Editing a minibinder against a Leptospira VRR-NUC protein

An isoleucine in one of the target's loops lay where all three helices of a small binder came together, with aromatic and aliphatic side chains gathered around it. The target was a VRR-NUC domain-containing protein from Leptospira, and the binder was a 64-residue minibinder. Every structure and every change in binding described here came from computation, and none was measured.

The target sequence: MKTNKSILRDPSEAQEQSALVHLLEVTYPNLKYRVGMESGKRNPLIAKKQGVSSGWSDFHFPYARNGKIGLWIELKKKGEKLFKADGITPKDKRIKNQIETGSFLVKQNHEFHFAFGAEEAFKIIRNYFKEERP

The starting binder: MERLKKLFKEYLKKLGSENMKKQSEKAFEKRVKRLEAIGDEEKRKKIVEILEKKLSDFIKELKQ

Structure prediction before any mutation:
Amino acid sequence: MKTNKSILRDPSEAQEQSALVHLLEVTYPNLKYRVGMESGKRNPLIAKKQGVSSGWSDFHFPYARNGKIGLWIELKKKGEKLFKADGITPKDKRIKNQIETGSFLVKQNHEFHFAFGAEEAFKIIRNYFKEERP
Amino acid sequence: MERLKKLFKEYLKKLGSENMKKQSEKAFEKRVKRLEAIGDEEKRKKIVEILEKKLSDFIKELKQ
């Protein structure tokens, strides 16, 4: 089990999620949003029975802005690779599902982004709300 | 090689995230440079055809 023995390690995806939540709480205290349960342990059979599907983004902000009807962000740790060396093939099936879901969201007039680290995600969110704060 | 690059531009338009596009472009550009350095024309042509098929297939999957 990895522990926090060294603060020199790159943050995990879960740590980036916590950092982003903190930034949102400080900056947008009235913000309404949903965060997926990505970091928790989950029995695959129970998750399937409860209707949990793969490929949905970590964060959803149900605000209409800039002609879009919502903002979705798939948060990744810094340095995560999405594609194989050819630049075309998704690294694995999980990432392929996330790309396809993201494409679907864009076609439904949402804004979708992968973000690598909390700081990058926060910049995207601030830009989405730059004309009108939540 | 021109068809491959055209298909890649079409593929990029279907990606929904600027960060995803940047990763894809960087990796693809490296791949193209390596292909252009292959002296064996028949080998290069076969690899290009494989990549064109991958792009065409994935574009179809993303058309929804």

That isoleucine was the target's Ile88, surrounded by the binder's Phe8, Tyr11, Phe28 and Leu55. Nearby, the binder's first loop and second helix lay across a target strand running from Phe112 to Phe116, and over the target's Leu82 and Phe83. The binder's third helix met the target helix bearing Lys96, Glu100 and Lys107. A script chose the edits, and each mutant was built on and compared with the current lead, initially the starting binder.

For this binder, Gln23Tyr was predicted to hinder binding. The glutamine had hydrogen-bonded to the backbone of the target's Glu80 and Leu82 while resting against Leu82 and Phe83. The mutant could not be placed reliably, so its contacts were unknown, but a rigid ring would probably struggle to reproduce the bonds of a flexible amide.

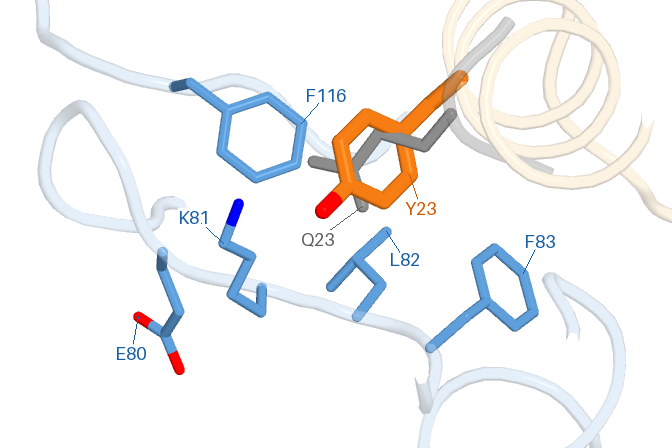
Gln23Tyr near the target's Glu80, Leu82 and Phe83, with the old side chain in gray, the new one in orange and target residues in blue. These views use one predicted model apiece and draw its polar contacts as dashes; the description keeps to bonds found in a majority of the models.

The short version for Asn19Val/Leu62Tyr: likely worse binding. The binder's Asn19 had hydrogen-bonded to the target's Glu120 and Phe114 backbone, while its Leu62 had leaned on the target's Glu100. No dependable model of the complex emerged. Valine's side chain cannot form hydrogen bonds, which offered one explanation, though the larger tyrosine may also have contributed.

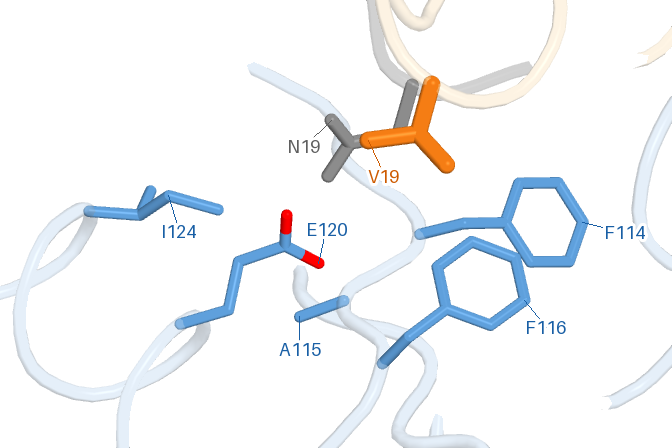
Asn19Val near the target's Phe114, Phe116 and Glu120.

After Gln23Glu, modelled binding was reduced, and the binder's position was uncertain. Glutamate has nearly the shape of glutamine, but carries a negative charge and lacks the amide's hydrogen-bond donor. That suggested the target backbone around Glu80 and Leu82 needed a donor, with shape alone being insufficient.

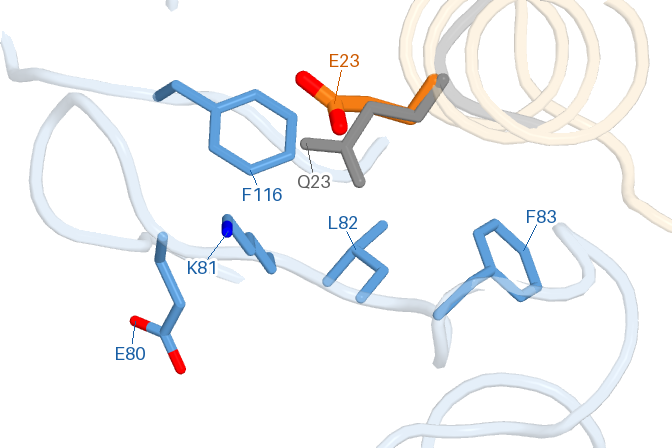
Gln23Glu beside the target's Glu80, Lys81 and Leu82.

Following Ser17Leu/Gln23Trp, predicted binding was sharply reduced. The binder's small Ser17 had fitted against the target's Phe112 and His113 and hydrogen-bonded to the Phe114 backbone. Both edits put bulky, hydrophobic groups where polar residues had met target backbone. Crowding was plausible, but without a trustworthy structure it remained a guess, and either edit could have been responsible.

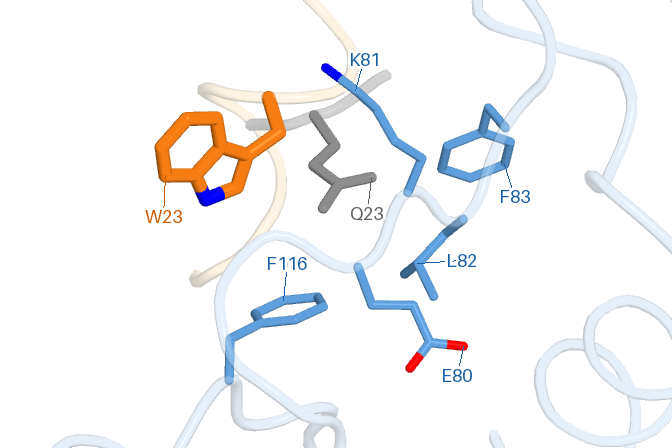
Gln23Trp, with the mutant laid onto the earlier design's pose, near the target's Glu80, Leu82 and Phe83.

Gly16Pro helped binding greatly in the prediction, and this mutant became the current lead. Glycine, in the binder's first loop, had only grazed the target's Val106 and Phe112. Proline settled against Gly102, Ser103 and Phe112, spanning the target's helix and strand, and the binder's Phe58 gained contact with the target's Ile88 and Thr89. Proline supplies a compact nonpolar surface and restricts a backbone that glycine leaves flexible, so it probably both filled a space and steadied the loop.

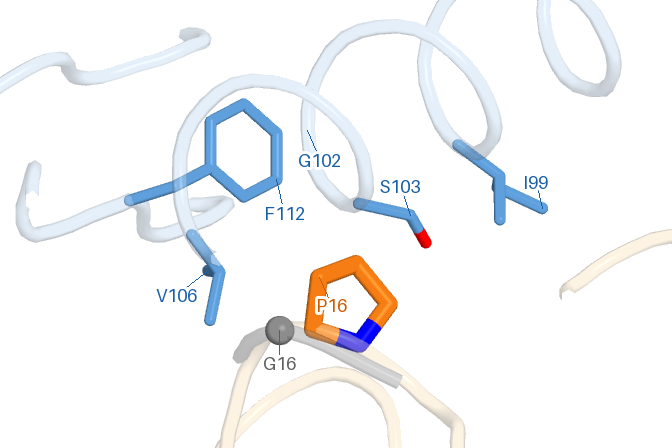
Gly16Pro among the target's Gly102, Ser103, Val106 and Phe112.

The verdict on Arg31Gln/Leu55Phe: much worse predicted binding. Binder position 31 stayed at the fringe of the target's Asp86, and phenylalanine touched the target's Ile88 as leucine had. However, the binder's Phe28 and Phe58 lost contact with Ile88, and its Lys54 lost a hydrogen bond that the current lead made to the target's Thr89. The ring may have displaced its neighbours, although the edits were not tested separately.

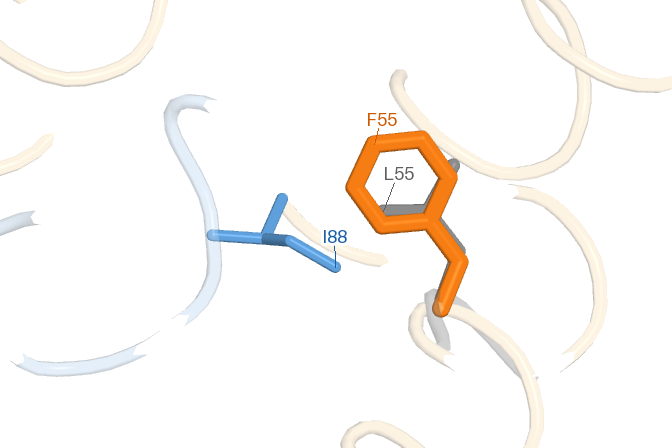
Leu55Phe beside the target's Ile88.

Binding after Leu55Phe/Glu61Arg was computed to be much weaker. The binder's Glu61 had formed a salt bridge with the target's Lys96 while sitting near the like-charged Glu100. Arginine reversed the arrangement, pairing with Glu100 but bringing positive charge beside Lys96, so one repulsion replaced another. The binder's Phe28 again left the target's Ile88, and its Lys54 and Phe58 let go of the target's Thr89, adding to the suspicion around the shared phenylalanine edit.

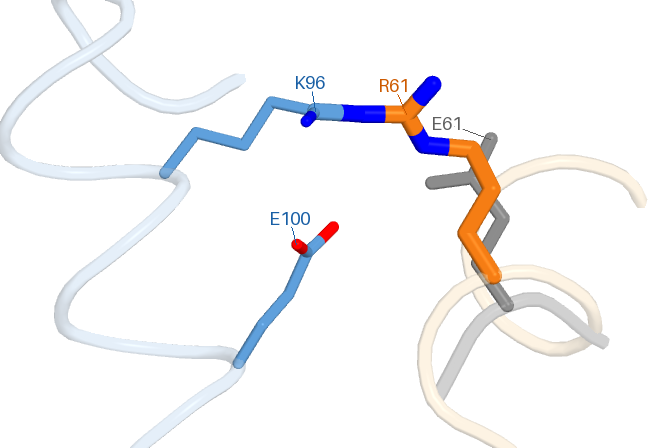
Glu61Arg with the target's Lys96 and Glu100.

Following Asn19Trp/Phe28Asn, expected binding fell steeply. No convincing bound arrangement was found. The edits put a large ring where the binder had hydrogen-bonded to the target's Phe114 and Glu120, and a small polar amide where it had covered the target's hydrophobic Ile88. Each looked like a chemical mismatch, and either could have accounted for the fall.

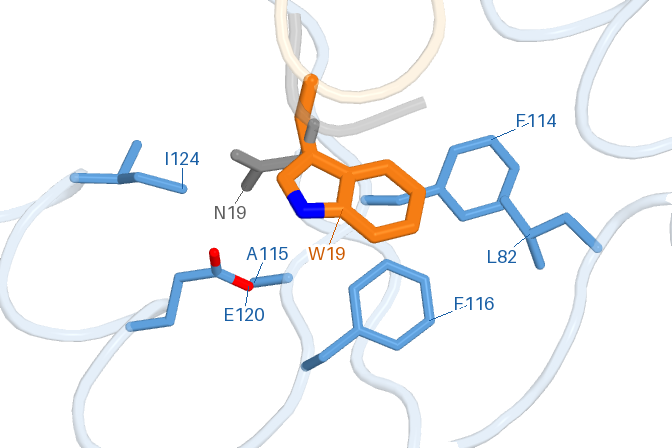
Asn19Trp near the target's Phe114, Phe116 and Glu120.

On its own, Lys54His was predicted to hinder binding severely. The lysine had made a salt bridge with the target's Asp86 and a hydrogen bond with Thr89, whereas histidine merely brushed Asp86. Histidine is shorter and mostly uncharged at neutral pH, so it apparently lacked the reach and charge that suited this loop.

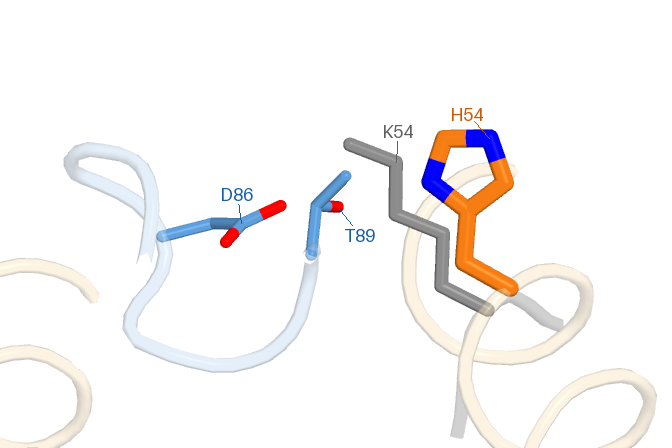
Lys54His with the target's Asp86 and Thr89.

The short version for Ala27Leu: likely no change in binding. Alanine had skimmed the target's Ala85 and Gly87, and leucine made fuller contact with Gly87. A glycine offers little surface to bury, which may be why the extra contact brought no clear benefit. The edit was not kept.

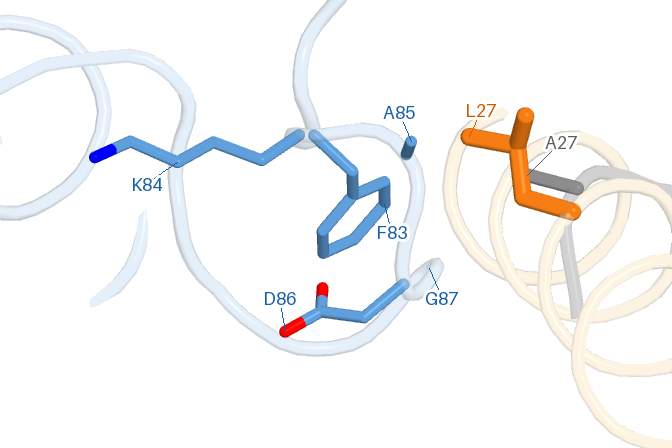
Ala27Leu beside the target loop from Phe83 to Gly87.

After Pro16Ile/Gln64Glu, modelled binding was greatly reduced. Isoleucine retained proline's target partners and added Val106, but the binder's neighbouring Ser17 lost its packing against the target's Phe112 and His113 and its hydrogen bond to Phe114. The binder's last residue stayed only marginally in touch with the target's Lys107. A shifted loop therefore seemed the likelier cause, with a contact gained at one position costing those next door.

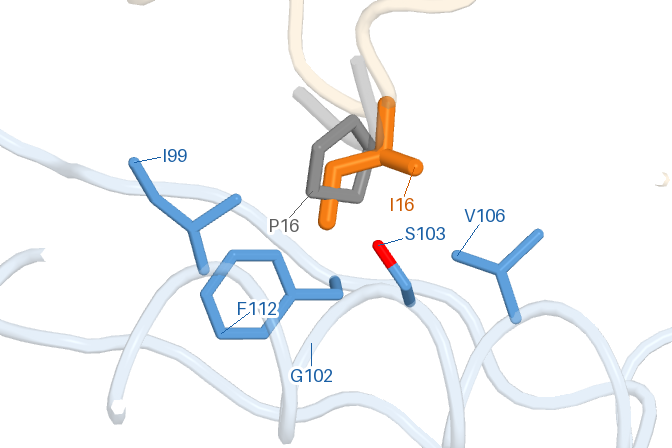
Pro16Ile among the target's Gly102, Ser103, Val106 and Phe112.

Following Lys63Glu, predicted binding was essentially unaltered, and the current lead stayed. A negative charge near the target's Lys107 might sound attractive, but this binder position bonded to Lys107 through its backbone both before and after, which probably made the side chain unimportant. A new backbone hydrogen bond from the binder's Leu62 to the target's Ser103 made no evident difference.

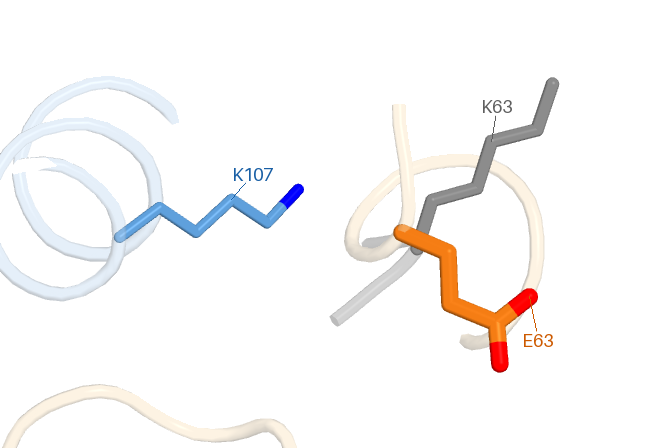
Lys63Glu beside the target's Lys107.

For this binder, Met20Phe/Leu55Met strongly hindered computed binding. Position 20 still touched the target's Leu82, Phe83, Ile99 and Phe114, and position 55 still touched Ile88. Elsewhere, the binder's Phe58 and Leu62 gained contact with the target helix, but its Ser17, Phe28 and Lys54 parted from the target's Phe112, Ile88 and Thr89, respectively. Both replacements were hydrophobic like the originals, so the trouble presumably lay in shape.

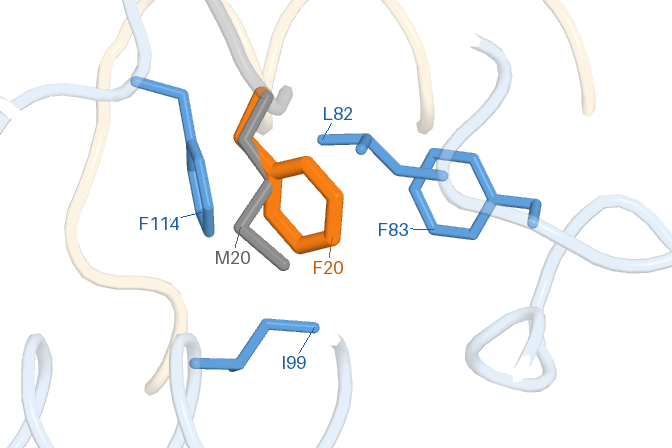
Met20Phe among the target's Leu82, Phe83, Ile99 and Phe114.

The forecast for Gln23Tyr/Ser24Ala: much worse binding. The binder's Ser24 had rested on the target's Phe83 and hydrogen-bonded to the Gly87 backbone, and its Gln23 had bonded to the same loop at Glu80 and Leu82. The mutant had no reliable placement to inspect. Gln23Tyr had already done poorly alone, so the result said little about the alanine.

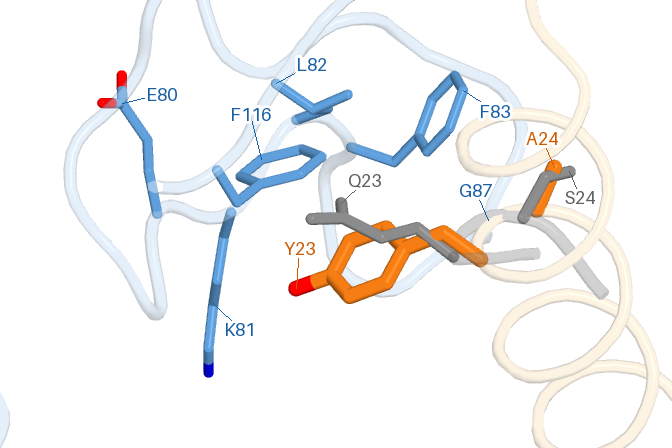
Gln23Tyr/Ser24Ala near the target's Glu80, Leu82, Phe83 and Gly87.

Binding after Tyr11Val/Gln64Tyr was predicted to be far weaker. The binder's Tyr11 had both packed against the target's Ile88 and hydrogen-bonded to its backbone, while the short valine made no lasting target contact. Position 64 remained barely within reach of the target's Lys107. The binder's Lys54 and Phe58 traded the target's Thr89 for other partners, and its Phe28 came away from Ile88. Losing Tyr11 probably unsettled this cluster, though that edit was not isolated.

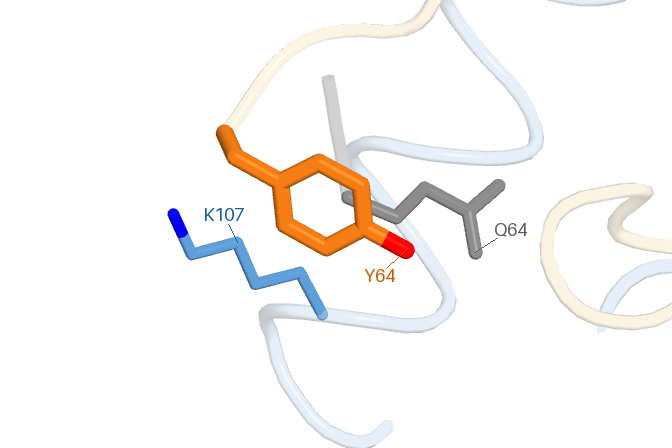
Gln64Tyr beside the target's Lys107, with the old binder laid onto the new pose.

Following Arg31Glu/Ser56Glu, predicted binding was enhanced, and both edits joined Pro16 in the current lead. Arginine had hardly reached the target's Ala85 and Asp86, whereas Glu31 lay against Asp86, as the binder's Leu51 now did too. Position 56 had no persistent target contact in either form. The contacts did not readily explain the gain, since neighbouring acidic groups would ordinarily repel.

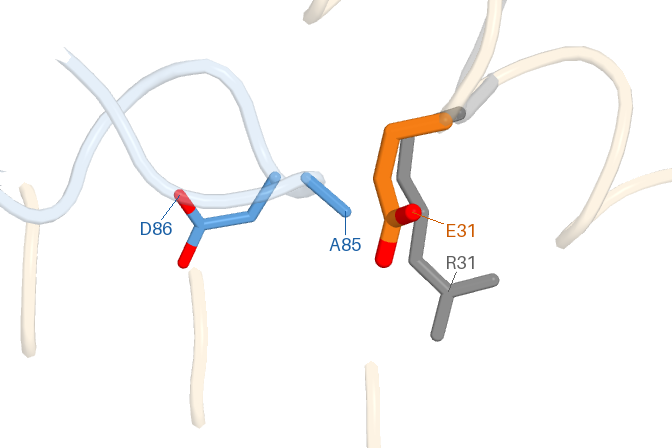
Arg31Glu near the target's Ala85 and Asp86.

In this binder, Ala27Asn was modelled as binding-neutral and was not carried forward. Where alanine had lightly touched the target loop from Lys84 to Gly87, asparagine hydrogen-bonded to the Lys84 backbone and rested on Gly87. The new bond may only have repaid the cost of taking those polar groups away from water.

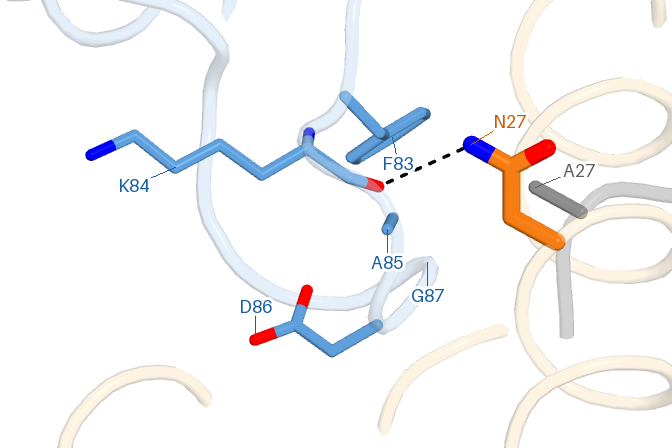
Ala27Asn beside the target's Lys84, Ala85, Asp86 and Gly87.

The short version for Met20Ala/Ser24Ala: better predicted binding, and a new current lead. Ala20 kept methionine's contacts with the target's Phe83 and Phe114 but gave up Leu82 and Ile99. Ala24 stayed on Phe83 without serine's hydrogen bond to Gly87. Meanwhile, the binder's Tyr11 and Leu15 reached the target's Phe83, and its Arg34 bonded to the backbone of the target's Ala85. Smaller side chains may have let their neighbours close in, and alanine also favors helices, but the credit belonged to the pair.

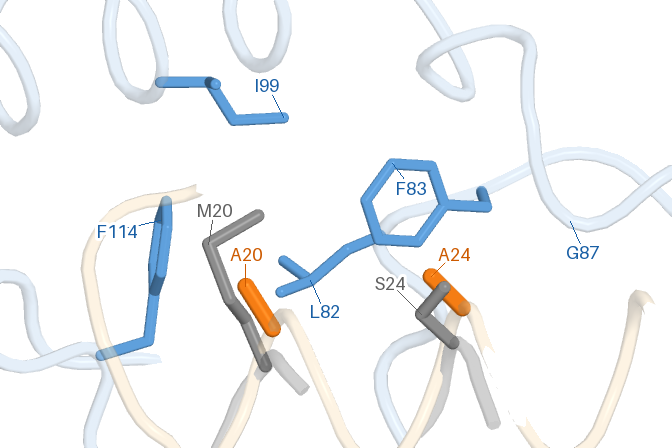
Met20Ala/Ser24Ala with the target's Leu82, Phe83, Gly87, Ile99 and Phe114.

That mutant was the best design overall, carrying Gly16Pro/Met20Ala/Ser24Ala/Arg31Glu/Ser56Glu. It was predicted to bind far better than the starting binder, and its interface was modelled with confidence.

The final binder: MERLKKLFKEYLKKLPSENAKKQAEKAFEKEVKRLEAIGDEEKRKKIVEILEKKLEDFIKELKQ

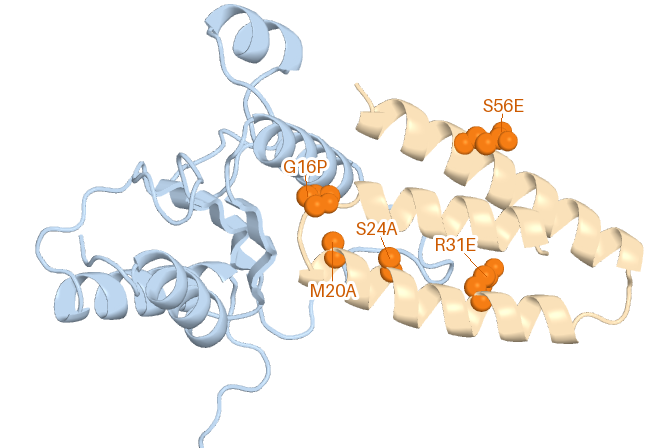
The whole final complex, with the target in pale blue, the binder in pale orange and side chains that differ from the start as orange spheres.

Taken together, the predictions favored a binder that enclosed the target's Ile88 with aromatic residues at positions 8, 11, 28 and 58 and leucines at 51 and 55, with Tyr11 also supplying a hydrogen bond. Every mutant that replaced Tyr11, Phe28 or Leu55 fared much worse, although each carried a second edit. Beside this cluster, they favored a long, positive lysine at binder position 54 to reach the target's Asp86 and Thr89.

Along the target's strand and around its Phe83, the predictions favored proline at binder position 16, a pair of alanines at 20 and 24, and polar residues able to bond to target backbone at 17, 19 and 23. The evidence among those three was clearest for Gln23, where neither a ring nor an acid served. Glutamates at 31 and 56 were favored together for unclear reasons, while the edits tried at 27 and 63 mattered little. The changes to avoid, by these predictions, were adding bulk to the closely packed positions and removing the polar groups at 17, 19 and 23.